The target is a pyruvate kinase from Bacteroidota, possibly a single domain of it. Its binding site consists of loops and neighboring strands, against which a helical minibinder of 91 residues was placed.

Target sequence: MRQLKVGDKLYNTKQEGFNDFVRYSFSEVVRLTKTLAVLRNGVKLINQPRISYITEDIGYSVNRQKGVHWHLVSLEAIRKAQIENEKIAAYEWFENKKFSLQEKQWIYKQFKKMSEGEQ

Starting binder sequence: LYREIERVFEDFERRFEELEDFSPEEAREFREFFREGLRLARERASARALAALYERMRERFRRVAKSAEAREALNPLAERLYRLIQELADQ

Here is the predicted structure of the unmutated complex.
Amino acid sequence: MRQLKVGDKLYNTKQEGFNDFVRYSFSEVVRLTKTLAVLRNGVKLINQPRISYITEDIGYSVNRQKGVHWHLVSLEAIRKAQIENEKIAAYEWFENKKFSLQEKQWIYKQFKKMSEGEQ
Amino acid sequence: LYREIERVFEDFERRFEELEDFSPEEAREFREFFREGLRLARERASARALAALYERMRERFRRVAKSAEAREALNPLAERLYRLIQELADQ
């Protein structure tokens, strides 16, 4: 566990309710103060590592925002984020897309074909 | 903070009663979750105990809640609950 330095890359995860995905946000340290690390996205972290009882991960608390932590990027975090980003992209595309009648008919046929996936 | 958690579970009960998406068995299970949450908050249970309940609710909700209406009604409350539990864990 170490203090942050300029150039360190960090991520945050957000559980959006009961949704079946976790939203990852990434940023990097662009500036240090006496007690804080400032990220490119404007988030200010207390430059003291802590362990969360819930996540059991080592992280850095957001200044004046209880219960929010950022963590140093790892290969595992990148792999997990890619999986979650694909889930989110599919979810948001479907929620925001306005389908024409022809598109709705095509979608209906695809799901019907999947249900009949024998033969 | 525990009072806020109590209010979230009370809000769950109210919003859940407005939904018609669940079978009687599913509805009873969620009401039991909400009652357990109220009990834990009133007893000032640990953040870990509340987090365990939250995960049980989340897992069950993912399997049974199939409509956008149910997700829109309950997800804001779930997000609030999760945040409150994390704040409790940070104390």

At the outset, binder residues Phe12, Tyr54, Met57, Arg58, Phe61 and Ala78 surrounded target Phe18, while helix 4 also reached target Ile54, Lys66 and Gly67. All structures and outcomes here were computed, and none was confirmed by experiment.

## Trial 1: Position 38

Leu38→Gln was flagged as unlikely to alter predicted affinity. Neither side chain made lasting contact with the target from this helix 2 position, which probably explains the tolerance. The starting design remained the running best.

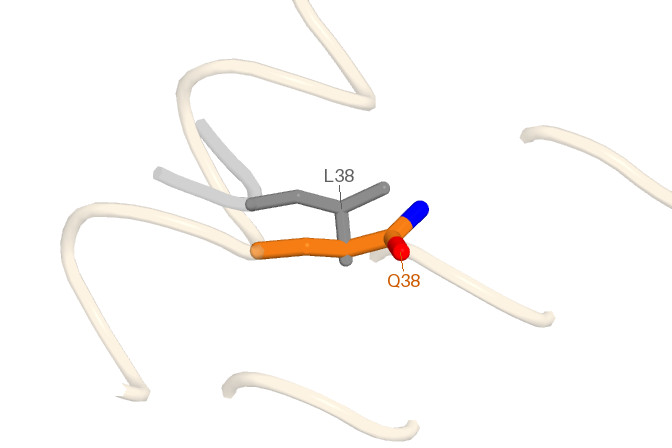
Leu38→Gln, with the old side chain in gray and the new in orange; target residues, blue in close-ups, are too distant to appear. Here and below, any dashes link polar atoms that lie close in one sampled model; the text follows the consensus of the predictions, so the two can differ.

## Trial 2: Positions 79 and 87

The predicted effect of Glu79→Asp/Glu87→Lys on binding was neutral. On helix 4, either acid at 79 only grazed the loop around target Gln15. Lys87 gave up the contact with target Lys66, as like charges might, while binder Asp90 gained one with target Gln65. Neither mutation was kept.

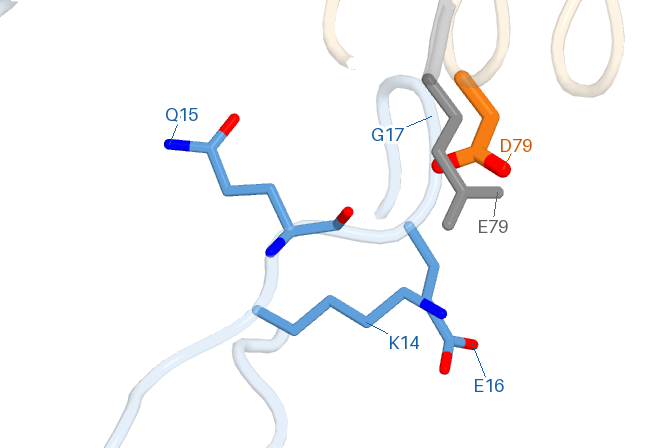
Glu79→Asp beside target Lys14, Gln15, Glu16 and Gly17.

## Trial 3: Positions 58 and 86

With Arg58→Lys/Gln86→Met in place, the binder was predicted to bind more tightly. On helix 3, Lys58 stayed against target Phe18 and traded a hydrogen bond to the target Asn19 backbone for one to target Gln15. On helix 4, Met86 still touched target Gly67 and also reached target Ile54, a natural partner for a flexible, nonpolar side chain. Either mutation could have been responsible, and both were carried forward.

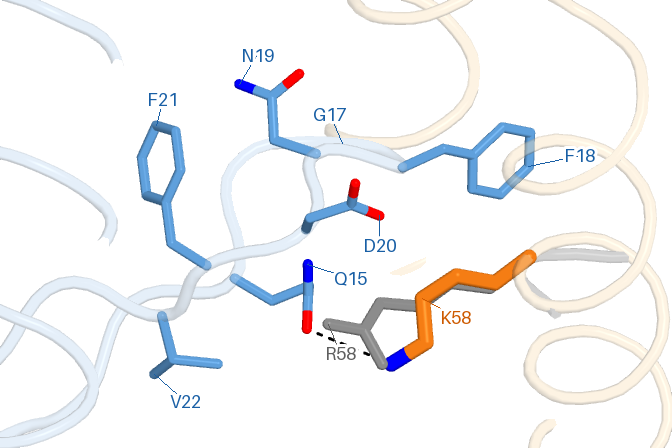
Arg58→Lys near target Gln15, Phe18, Asn19 and Asp20.

## Trial 4: Position 62

The binding prediction for Arg62→Val was a gain. This helix 3 arginine had formed a salt bridge with target Asp20 and hydrogen bonds to the backbone of target Phe18 and Asn19. Valine simply rested against target Asp20. The polar bonds may not have repaid the cost of desolvating and ordering a long side chain. Val62 joined the running best.

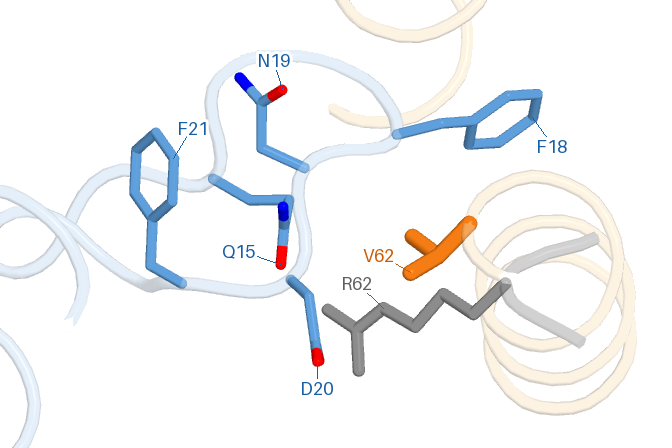
Arg62→Val near target Phe18, Asn19 and Asp20.

## Trial 5: Position 78

Ala78→Phe was flagged for a large loss of predicted affinity. The alanine methyl on helix 4 had fitted against target Gly17 and Phe18, where a ring probably had no room. The variant could not be placed reliably on the target, so crowding remained an inference. Ala78 stayed.

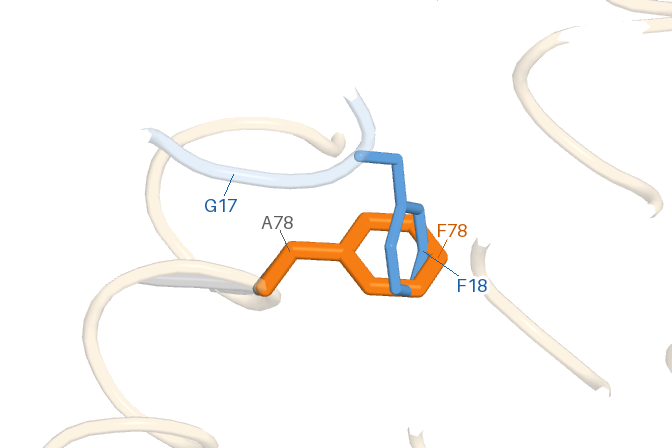
Ala78→Phe superimposed on the earlier design's pose, beside target Gly17 and Phe18.

## Trial 6: Positions 46 and 54

The modelled effect of Ser46→Asp/Tyr54→Phe on binding was favorable. In a binder loop, Ser46 had lacked a stable partner, whereas Asp46 lay against target Tyr53 and hydrogen-bonded to it. On helix 3, Phe54 preserved the ring contacts with target Gln15 and Phe18 but lost the hydrogen bond to the target Gly17 backbone. Both mutations were kept, with their separate contributions unresolved.

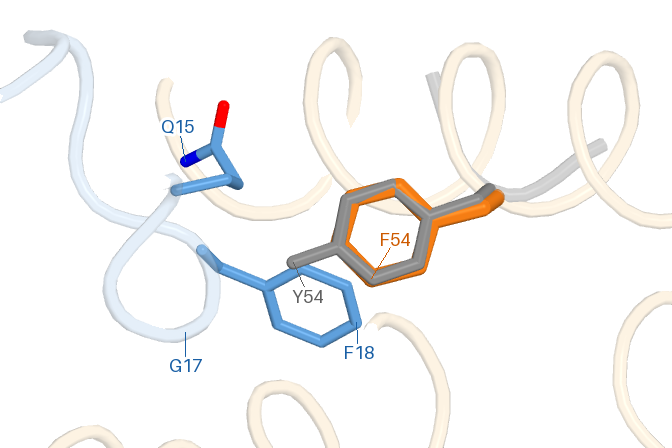
Tyr54→Phe beside target Gln15, Gly17 and Phe18.

## Trial 7: Positions 48 and 54

With Arg48→Glu/Phe54→Leu, the binder was expected to bind more loosely. Glu48, on helix 3, still touched target Tyr53 but lost arginine's hydrogen bond to that residue's backbone and its salt bridge with target Glu56. Leu54 scarcely reached target Phe18, and binder Asp46 and Ala51 lost their contacts too. Charge reversal and poorer packing were both plausible causes, and the pair was discarded.

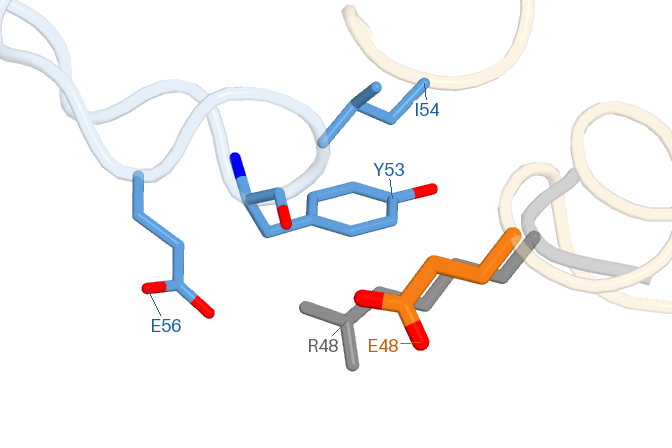
Arg48→Glu near target Tyr53, Ile54 and Glu56.

## Trial 8: Positions 58 and 62

The binding prediction for Lys58→Arg/Val62→Arg was a loss. Arg58 added a hydrogen bond to the target Asn19 backbone, and Arg62 restored the salt bridge with target Asp20. Extra polar contacts again failed to help, consistent with the preference for valine in trial 4. Lys58 and Val62 were retained.

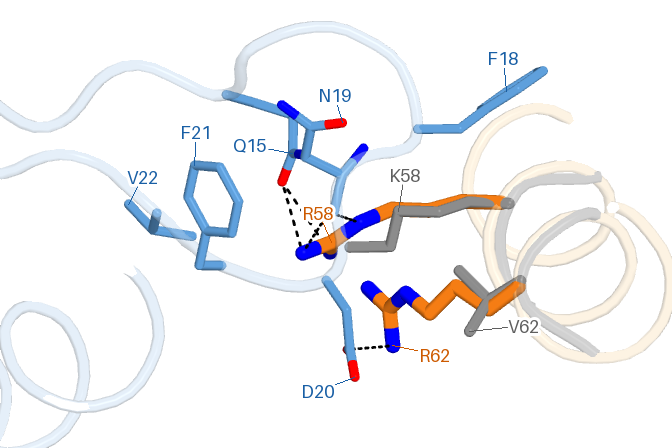
Lys58→Arg/Val62→Arg near target Gln15, Phe18, Asn19 and Asp20.

## Trial 9: Positions 47 and 54

Ala47→Tyr/Phe54→Tyr was flagged for lower predicted affinity. Tyr54 regained its hydrogen bond to target Gly17, while Tyr47, on helix 3, only brushed target Tyr53. Binder Asp46 and Arg48 both lost their hydrogen bonds to that tyrosine, so the added bulk at 47 may have disturbed its neighbors, although neither mutation was tested alone. The running best stood.

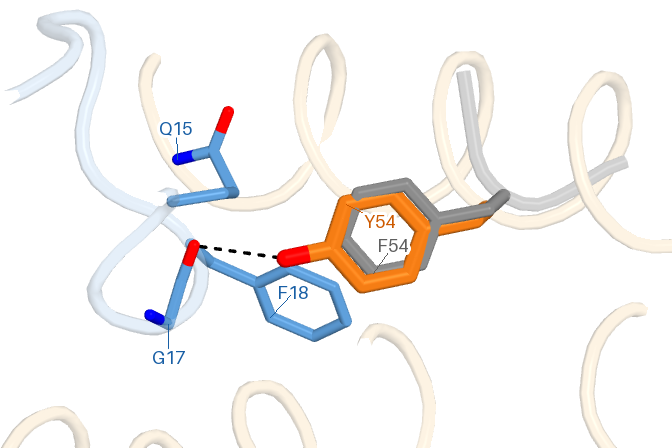
Phe54→Tyr beside target Gln15, Gly17 and Phe18.

## Trial 10: Positions 12 and 91

The computed effect of Phe12→Asp/Gln91→Met on binding was severely detrimental, and no dependable pose emerged. Phe12 had reached from helix 1 to target Phe18, whereas the terminal Gln91 had merely skimmed target Lys66. A charge introduced into the nonpolar pocket seemed the likelier cause. Both mutations were dropped.

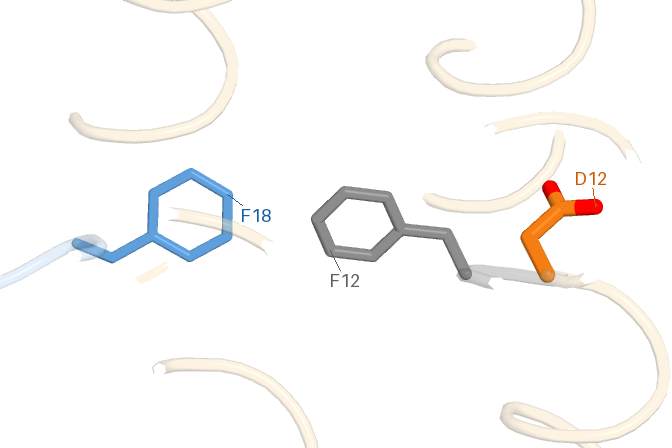
Phe12→Asp superimposed on the earlier design's pose, beside target Phe18.

## Trial 11: Positions 18 and 83

Carrying Glu18→Arg/Arg83→Gln, the binder was predicted to bind much as before. Binder position 18, on helix 1, had no persistent target contact in either form. Gln83, on helix 4, gained a hydrogen bond to the target Lys66 backbone, perhaps only replacing one to water. Neither mutation was adopted.

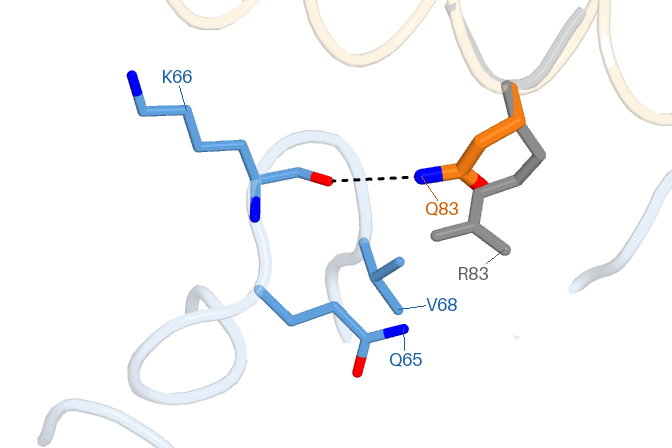
Arg83→Gln near target Gln65, Lys66 and Val68.

## Trial 12: Position 61

The binding prediction for Phe61→Val was a large loss. Valine still touched target Phe18 from helix 3, but probably filled the pocket far less well than the ring. Binder Asp46 and Arg48 also lost hydrogen bonds to target Tyr53, and binder Asp90 gained one to target Arg50, suggesting a wider shift. Phe61 was retained.

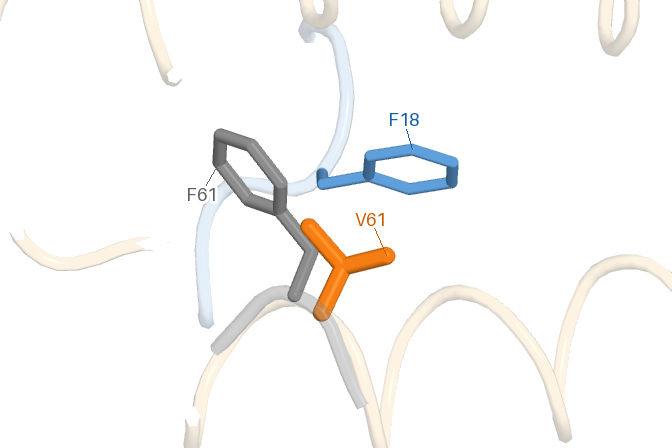
Phe61→Val beside target Phe18.

## Trial 13: Positions 48 and 51

Arg48→Lys/Ala51→His was flagged for higher predicted affinity. Lys48 stayed against target Tyr53 but lost the backbone hydrogen bond there and the salt bridge with target Glu56. His51, also on helix 3, met target Ile54 as alanine had. Its ring may have covered more surface, but the contacts did not explain the gain. Both mutations entered the running best.

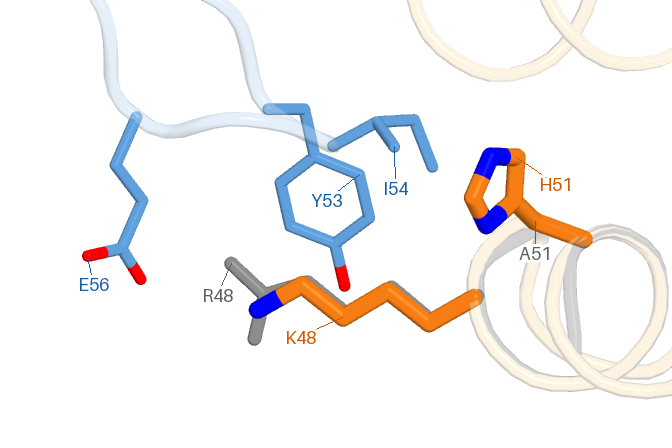
Arg48→Lys/Ala51→His near target Tyr53, Ile54 and Glu56.

## Trial 14: Positions 48 and 58

The predicted effect of Lys48→Arg/Lys58→Arg on binding was neutral. Arg48 recovered the hydrogen bond to the target Tyr53 backbone. Arg58 stayed on target Phe18, exchanging a hydrogen bond to target Gln15 for a salt bridge with target Asp20. Either basic residue appeared serviceable, which hinted that His51 mattered in the preceding trial. The lysines stayed.

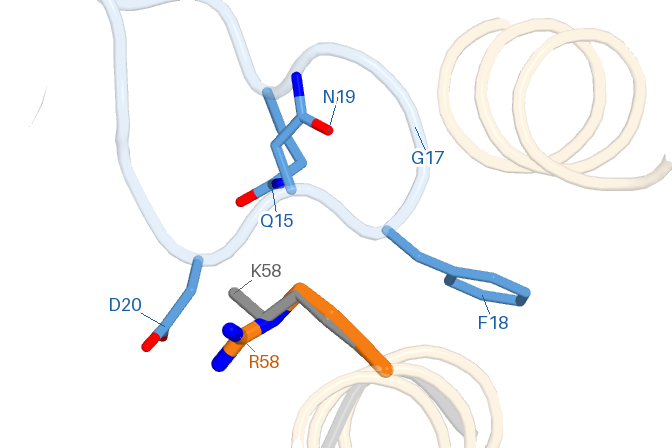
Lys58→Arg near target Gln15, Phe18 and Asp20.

## Trial 15: Positions 48 and 82

With Lys48→Phe/Tyr82→Asn, the binder was expected to hold the target more weakly. Phe48 made only glancing contact with target Tyr53 and Ile54. Asn82, on helix 4, still met target Gln15 but offered less surface than tyrosine. Packing may have suffered at either position, and the pair was set aside.

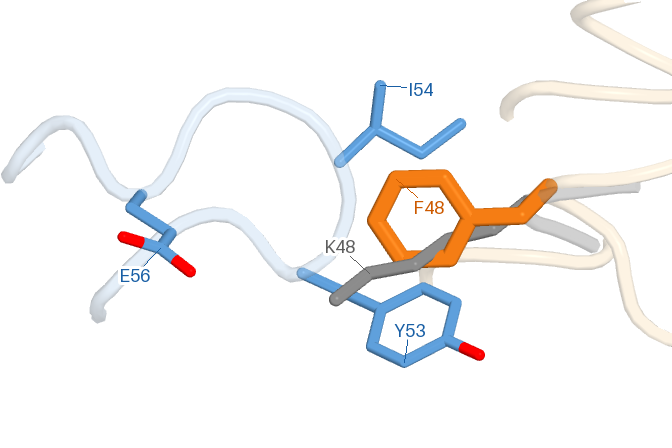
Lys48→Phe near target Tyr53, Ile54 and Glu56.

## Trial 16: Positions 86 and 89

The binding prediction for Met86→His/Ala89→Met was a large loss. His86 touched target Gly67 but no longer target Ile54. Met89 contacted target Tyr53 and Ile54, as alanine had, while binder Asp90 lost its packing against target Gly67. The missing nonpolar contact, crowding at the end of helix 4, or both may have been responsible. Neither mutation was kept.

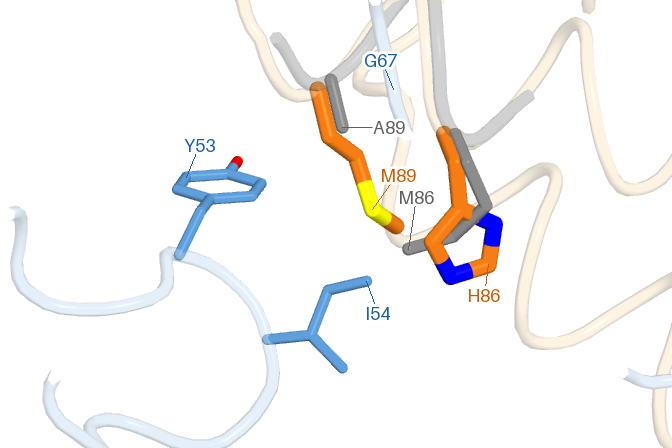
Met86→His/Ala89→Met near target Tyr53, Ile54 and Gly67.

## The resulting design

The best design came from trial 13 and carried Ser46→Asp/Arg48→Lys/Ala51→His/Tyr54→Phe/Arg58→Lys/Arg62→Val/Gln86→Met. It was predicted to bind far better than the starting design, and its interface was modelled with confidence.

Final binder sequence: LYREIERVFEDFERRFEELEDFSPEEAREFREFFREGLRLARERADAKALHALFERMKERFVRVAKSAEAREALNPLAERLYRLIMELADQ

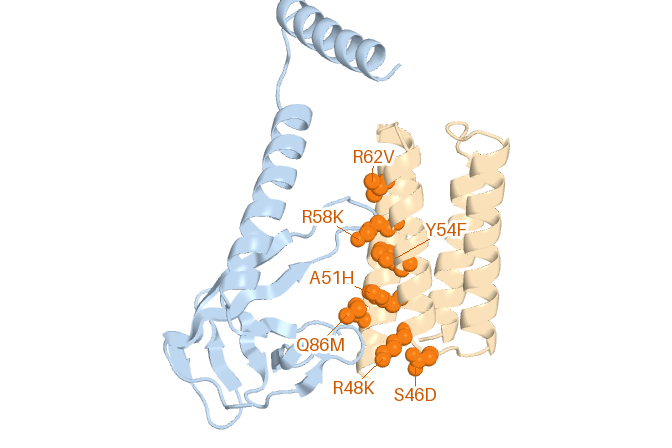
The final complex, with the target in pale blue, the binder in pale orange and side chains that differ from the start as orange spheres.

The predictions favored a nonpolar pocket around target Phe18, built from phenylalanines at binder positions 12, 54 and 61, methionine at 57 and a small residue at 78. At its rim, they favored a basic side chain at 58 and valine over arginine at 62, alongside the unchanged Asn75 and Tyr82.

Around target Tyr53 and Ile54, the preferred combination was aspartate at 46, a long basic residue at 48, histidine at 51, methionine at 86 and alanine at 89, although these were tested only in paired mutations. Binder Glu79 and Asp90 completed the interface through salt bridges with target Lys14 and Arg50, respectively.

The predictions argued most directly against bulk at 78 and shrinking the ring at 61 to valine. Pairs that placed an acid at 12 or 48, or a large residue at 47 or 89, also fared poorly, as did Lys48→Phe/Tyr82→Asn. Overall, they favored well-fitted packing more consistently than additional hydrogen bonds or salt bridges.